# Fitting a minibinder to a B12-binding domain

How does a water-soluble protein grip a surface made largely of hydrocarbon? This site on a bacterial B12-binding domain-containing protein is mostly helical, with nonpolar side chains, exposed backbone and a few charges. An 82-residue minibinder must match both its shape and its chemistry.

Target: MLTAAEAVEAGMAIMEPYLIKEGVKEVKGKVVMATVEKDLHDIGKNLVSIMLKGAGFTVVDLGVDVPADRIVEVAEEEGAGLIGLSALLNTTMTGMGKVIAILEQKELRERIKVMIGGAPTSEDFAREIRADAYGKDAFAAIREAEALLKK

Starting binder: SLSKKEKKKLKKKRLKELKKKMKKLDKEPIETPEDVMEVAQALVDFAELHGDDKEAQRIARRLLVKLKKFVEEKEAEEAASQ

Modelled complex:
Amino acid sequence: MLTAAEAVEAGMAIMEPYLIKEGVKEVKGKVVMATVEKDLHDIGKNLVSIMLKGAGFTVVDLGVDVPADRIVEVAEEEGAGLIGLSALLNTTMTGMGKVIAILEQKELRERIKVMIGGAPTSEDFAREIRADAYGKDAFAAIREAEALLKK
Amino acid sequence: SLSKKEKKKLKKKRLKELKKKMKKLDKEPIETPEDVMEVAQALVDFAELHGDDKEAQRIARRLLVKLKKFVEEKEAEEAASQ
Repeated sequence: MLTAAEAVEAGMAIMEPYLIKEGVKEVKGKVVMATVEKDLHDIGKNLVSIMLKGAGFTVVDLGVDVPADRIVEVAEEEGAGLIGLSALLNTTMTGMGKVIAILEQKELRERIKVMIGGAPTSEDFAREIRADAYGKDAFAAIREAEALLKK
Repeated sequence: SLSKKEKKKLKKKRLKELKKKMKKLDKEPIETPEDVMEVAQALVDFAELHGDDKEAQRIARRLLVKLKKFVEEKEAEEAASQ
């Protein structure tokens, strides 16, 4: 039997070339996407990445289980204005605050914005860790990325 | 504790609401890239809830077939017009 995850992955493979082909041609900015350390879930992140590409964003996807200092390092190296963080476990989402703390330590906080998402996250949690935005779904992620990278 | 029990109840409620949304999408045609994205988002939401609901799984498969058919029809339309 095909699991829900396998079904979604098959659907994403079918829709990705279509959405990119039909997408916005204007380049809107660069986003680093990652699932936080000790978390291996990537399905929601991958959808967000596809939809951001279709909306005109350049996406550098670091995959899963990515240490916080590596996320900040790549965002700085790539000149990204936005980091999108994903977690699907209550125990791993607490690592999202580490990314923000490292940005503050390196004095990058004003140049690089942070958006968070994933089932255990919330608007309240985003405020608690001082993330710049919360994306409840991929549509919200696009709207927030547009707002945060508008300059 | 009470927060664990309430989290489980909320998850059941979210699955019920998602299933209703998926049924509605199943009845609607896919006509635009935005429709494709809406269906895809619903499928991701279902996968992330770790749904083992058999009816919801059947709806998910139908939505995937519908997505595939739509994309194939659009590719065929472009080929015919070139």

All structures and binding effects here come from computation, and none from experiment. Each step makes swaps in the binder and is compared with the current lead, initially the starting sequence.

## Step 1: Val71Phe

What does an aromatic ring do here in helix 3?

Prediction: Affinity is lower. Val71 rests against the target's Ile14 and Tyr18, while the variant cannot be placed reliably. The ring may be too bulky.

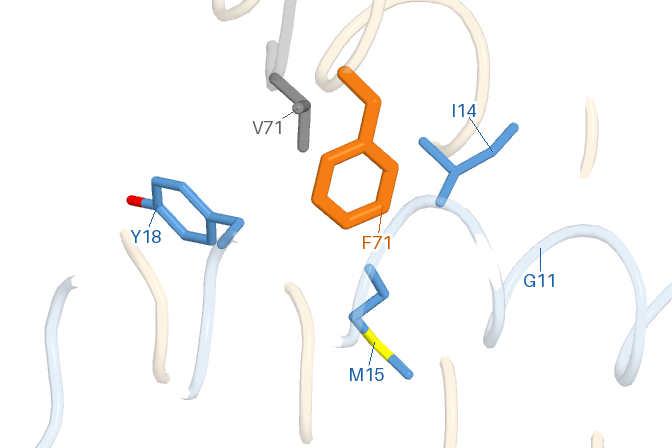
Val71Phe near target Ile14 and Tyr18, with the old side chain gray, the new one orange and target residues blue. Throughout, dashed lines are the polar contacts of just the one model drawn; some don't hold up in repeat predictions, and the text doesn't count them.

## Step 2: Met37Arg and Ala40Phe

How does helix 2 take a charge and a ring?

Prediction: The design ranks far worse. Met37 meets the target's Leu19, Met51 and Phe139, and Ala40 meets its Met15. The new binding geometry is uncertain; a buried charge, crowding or both could be responsible.

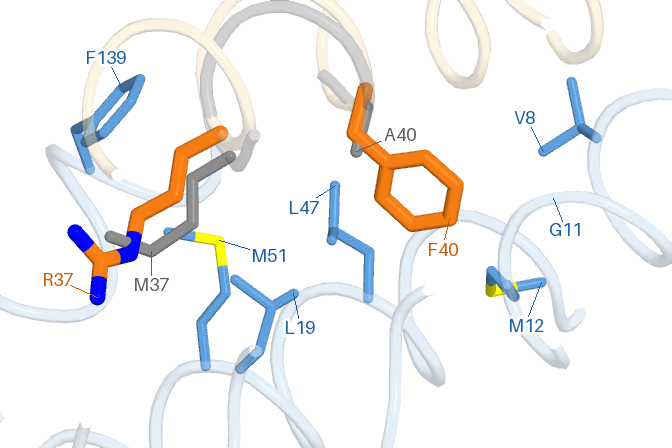
Met37Arg and Ala40Phe near target Leu19, Met51 and Phe139.

## Step 3: Pro33Val and Gln41Ser

What follows from these two swaps in helix 2?

Prediction: Binding is less likely, and no dependable complex emerges. Pro33 touches target Tyr18 and Glu22. Gln41 lies against target Leu47, Asp137 and Phe139 and hydrogen-bonds to the Ala138 backbone. Serine may fall short, though either swap could matter.

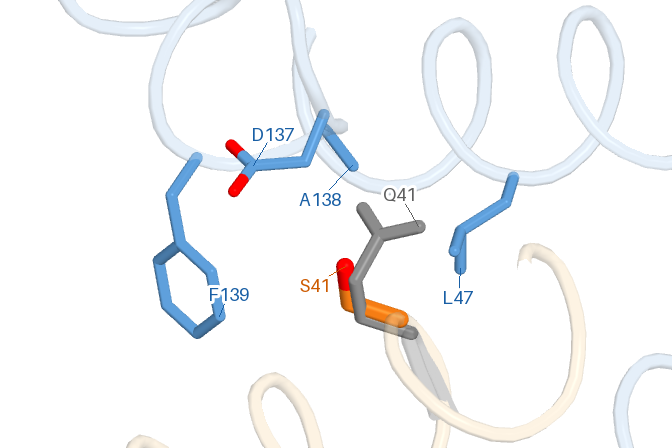
Gln41Ser near target Leu47, Asp137, Ala138 and Phe139.

## Step 4: Pro33Asp and Gln57Met

What about an acid in helix 2 and methionine in helix 3?

Prediction: The effect is strongly negative, with the placement unresolved. Gln57 only grazes target Met1, so suspicion falls on position 33, where aspartate might repel the target's Glu22.

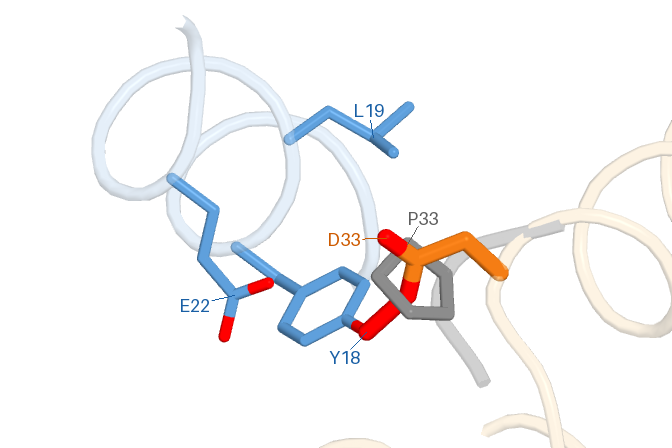
Pro33Asp near target Tyr18, Leu19 and Glu22.

## Step 5: Lys68Glu and Glu75Met

What if helix 3 has one charge reversed and another removed?

Prediction: Affinity is much higher, and this becomes the current lead. Glu68 keeps lysine's contact with target Ile14 and adds Gly11. Glu75 had no lasting partner, whereas Met75 lies against target Tyr18 and Lys21. Its flexible, nonpolar chain plausibly extends the interface, but the swaps share the credit.

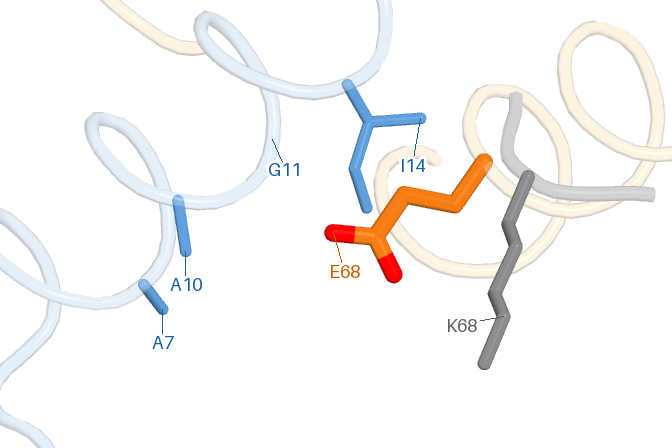
Lys68Glu near target Gly11 and Ile14.

## Step 6: Met37Ala and Met75Glu

What happens when both methionines are replaced?

Prediction: The pair is very harmful, leaving no trustworthy complex. Alanine probably cannot span the target's Leu19, Met51 and Phe139, and glutamate at 75 previously failed to engage its Tyr18 and Lys21.

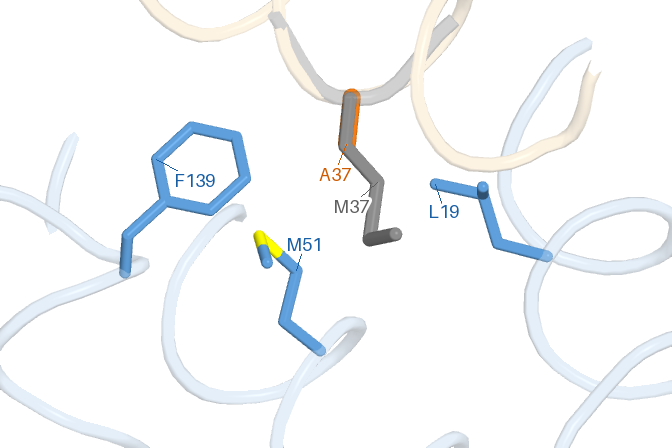
Met37Ala near target Leu19, Met51 and Phe139.

## Step 7: Ala47Leu and Glu68Arg

How do larger side chains fare in helices 2 and 3?

Prediction: Binding is far less likely, and its geometry is unclear. Ala47 skims the target's Ala4, Ala5, Val8 and Ile43, where leucine may not fit. Arginine might also disturb Glu68's fit against target Gly11 and Ile14.

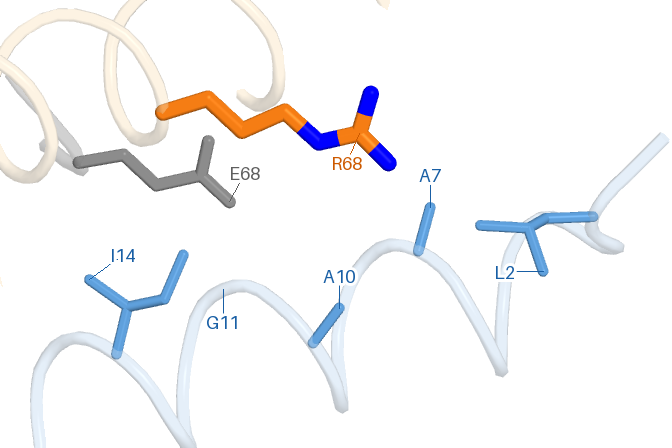
Glu68Arg near target Gly11 and Ile14.

## Step 8: Leu43Gln and Met75Ile

What do an amide at 43 and a branched chain at 75 bring?

Prediction: This variant ranks worse. Gln43 only brushes target Val8, which leucine covered, and Ile75 loses target Tyr18 and Lys21, perhaps for lack of reach. Binder Ala40 gains target Leu47, but Glu68 leaves target Gly11.

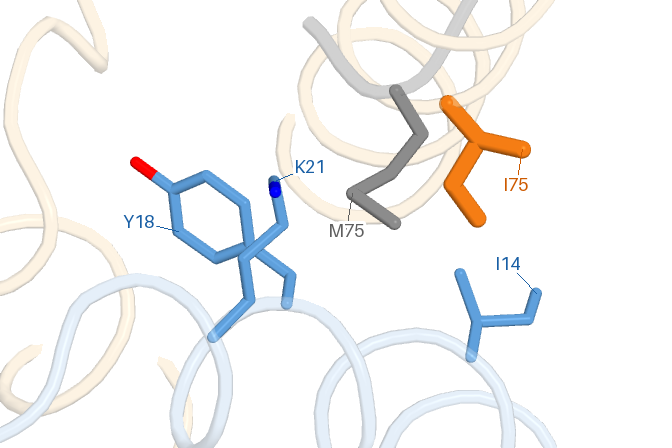
Met75Ile near target Ile14, Tyr18 and Lys21.

## Step 9: Gln57Gly

What does removing a side chain from helix 3 do?

Prediction: The effect is positive, and Gly57 joins the current lead. Neither residue keeps a contact with the target, so contacts do not explain the gain.

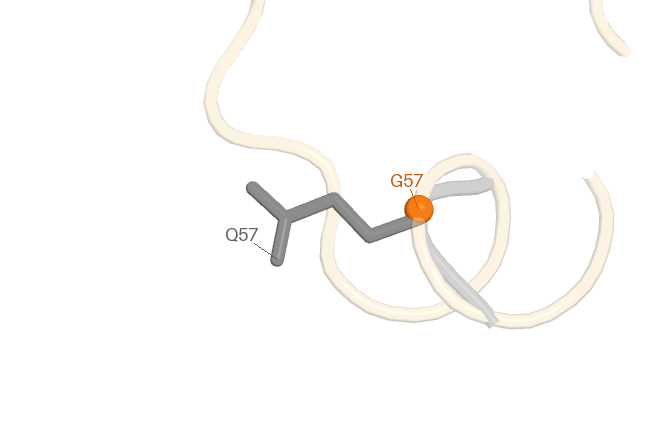
Gln57Gly, with no target residue near enough to draw.

## Step 10: Pro33Asp and Glu38Lys

How does helix 2 respond to this rearrangement of charge?

Prediction: Affinity is much lower, and the binder's position is uncertain. Glu38 hardly reaches target Phe139, so losing proline beside target Tyr18 and Glu22 seems the likelier cause.

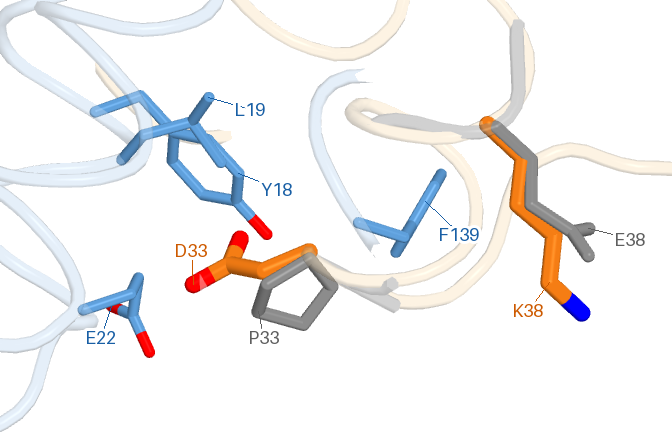
Pro33Asp and Glu38Lys, laid onto the earlier design's pose, near target Tyr18, Glu22 and Phe139.

## Step 11: Lys24Glu and His50Glu

What comes of adding glutamates to helix 1 and a loop?

Prediction: The design ranks better and becomes the current lead. Neither position holds a contact with the target, before or after. The more negative charge might help the lysine-rich binder, but that is conjecture.

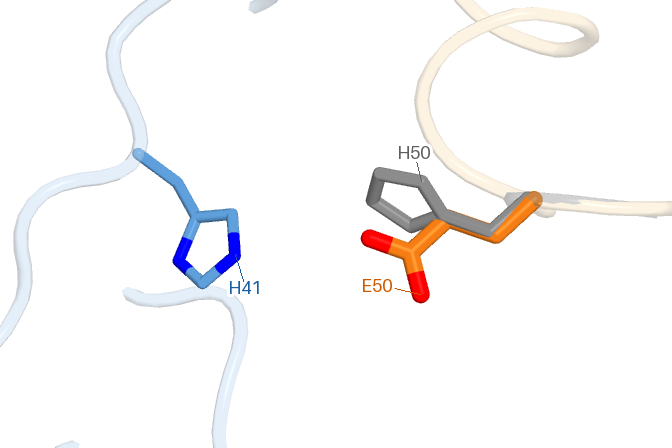
His50Glu near target His41.

## Step 12: Val36Phe and Glu38Thr

What if helix 2 gains a ring and sheds an acid?

Prediction: The effect is sharply negative, with no reliable arrangement found. Val36 nestles among target Met15, Tyr18 and Leu19, while Glu38 only skirts target Phe139. Crowding at 36 is plausible but untested alone.

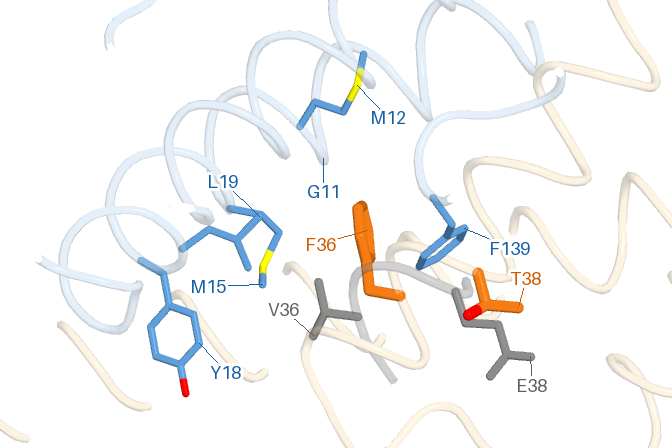
Val36Phe and Glu38Thr near target Met15, Tyr18, Leu19 and Phe139.

## Step 13: Pro33Lys

How does a positive charge behave at position 33?

Prediction: The swap is very harmful. Lysine keeps proline's contacts with target Tyr18 and Glu22, and even touches Leu19 and hydrogen-bonds to its backbone. Yet binder Met75 loses target Lys21. Since valine and aspartate also appear in poorer designs, proline's rigidity may be what counts.

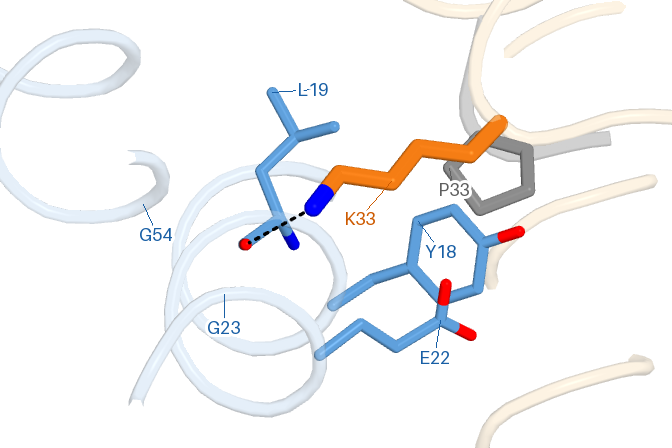
Pro33Lys near target Tyr18, Leu19 and Glu22.

## Step 14: Glu38Gly and Leu64Lys

What do glycine in helix 2 and lysine in helix 3 change?

Prediction: The design ranks far worse. Position 38 still grazes target Phe139 and position 64 still meets target Ala7, but binder Glu68 loses target Gly11. Glycine may loosen the helix, or lysine may suit its nonpolar neighbor poorly.

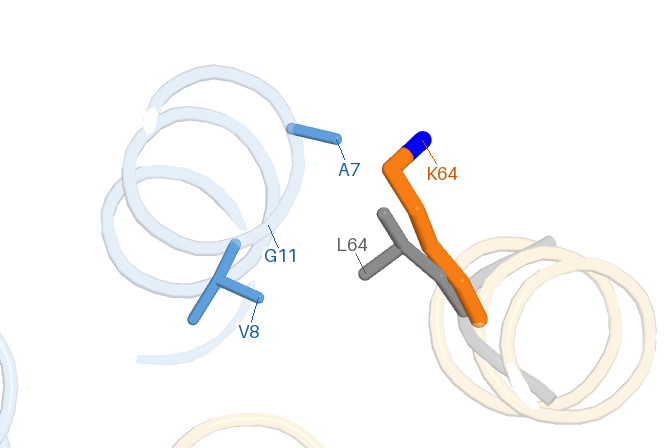
Leu64Lys near target Ala7, Val8 and Gly11.

## Step 15: Ala47Ile and Lys74Phe

What is the effect of more hydrocarbon in helices 2 and 3?

Prediction: Affinity is far lower. Position 47 trades target Val8 for Ala4 and Ala5, while Phe74 keeps target Tyr18 and adds Met15. The binder shifts, possibly pushed by the bulk. Its Lys7 reaches target Asn90 and its Arg14 bonds to the backbone of target Ala119 and Thr121, but Pro33 loses target Glu22, and Val36 loses target Tyr18 and Leu19.

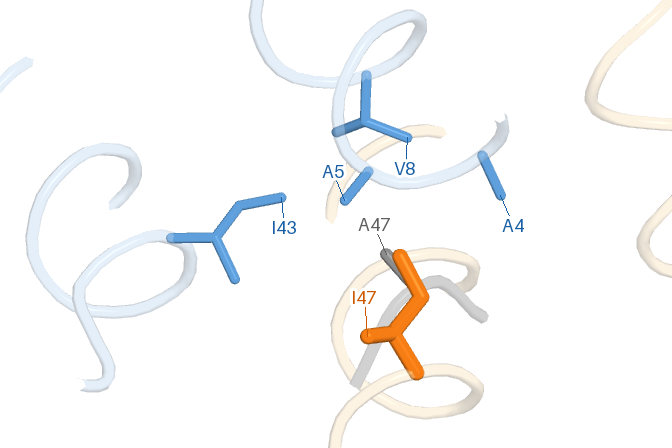
Ala47Ile near target Ala4, Ala5 and Val8.

## Step 16: Pro33Asp and Met37Ile

How do an acid and a branched chain fare together in helix 2?

Prediction: Binding is much less likely, and the complex is poorly defined. Proline again goes from beside target Tyr18 and Glu22, which obscures whether isoleucine could serve against target Leu19, Met51 and Phe139.

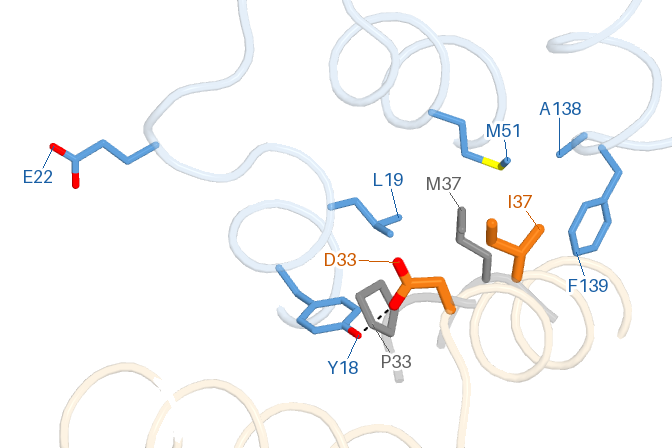
Pro33Asp and Met37Ile near target Tyr18, Glu22, Met51 and Phe139.

## Step 17: Leu43Met and Glu48Ala

What results from methionine and alanine late in helix 2?

Prediction: The effect is strongly negative. Met43 retains target Val8, but Ala48 loses glutamate's hydrogen bond to the target's Gly44 backbone and scarcely reaches its Leu88, a plausible cause. Helix 3 contacts change too: Leu67 takes over target Gly11 from Glu68, and Leu67 and Val71 lose target Met15.

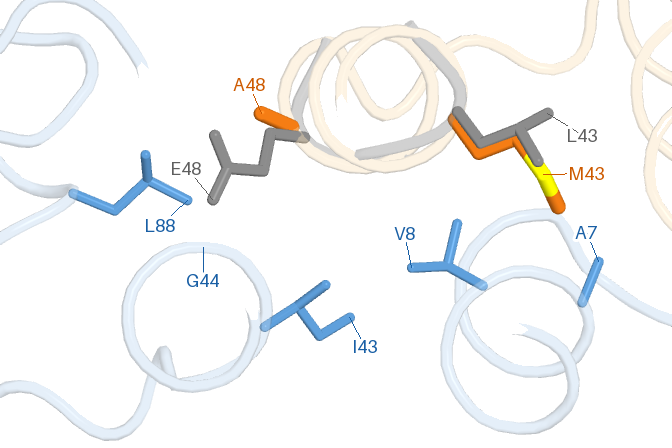
Leu43Met and Glu48Ala near target Val8, Gly44 and Leu88.

## What this target wants

The best design carries Lys24Glu, His50Glu, Gln57Gly, Lys68Glu and Glu75Met. It ranks far better than the start, with a confidently predicted interface.

Final binder: SLSKKEKKKLKKKRLKELKKKMKELDKEPIETPEDVMEVAQALVDFAELEGDDKEAGRIARRLLVKLEKFVEEKMAEEAASQ

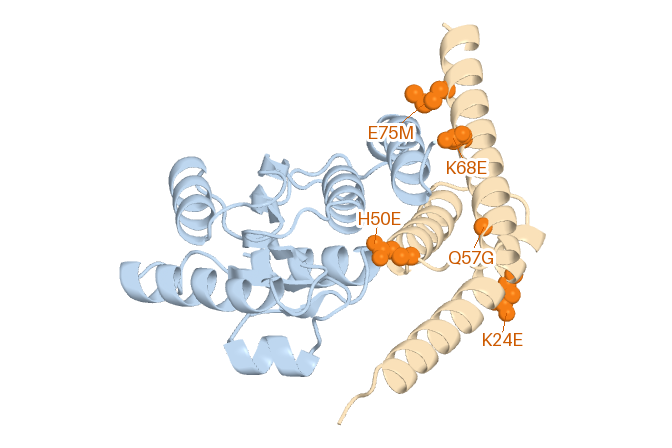
The final complex, target pale blue and binder pale orange, with changed side chains as orange spheres.

In helix 2, the predictions favor rigid Pro33 beside target Tyr18, compact Val36 and Ala40 against target Met15, and long, nonpolar Met37 against target Leu19, Met51 and Phe139. Leu43 and small Ala47 cover target Val8, while Gln41 and Glu48 have the reach to hydrogen-bond to the target's backbone.

In helix 3, they favor nonpolar Leu64 against target Ala7, Glu68 and modestly sized Val71 by target Ile14, and flexible Met75 across target Tyr18 and Lys21. The gains from Glu24, Gly57 and Glu50 remain unexplained by contacts.

The predictions argue against replacing Pro33, enlarging positions 36, 40, 47 or 71, putting charge at 37 or 64, and shortening 41 or 48. Only the warnings for 33 and 71 rest on single swaps; the others are inferred from pairs.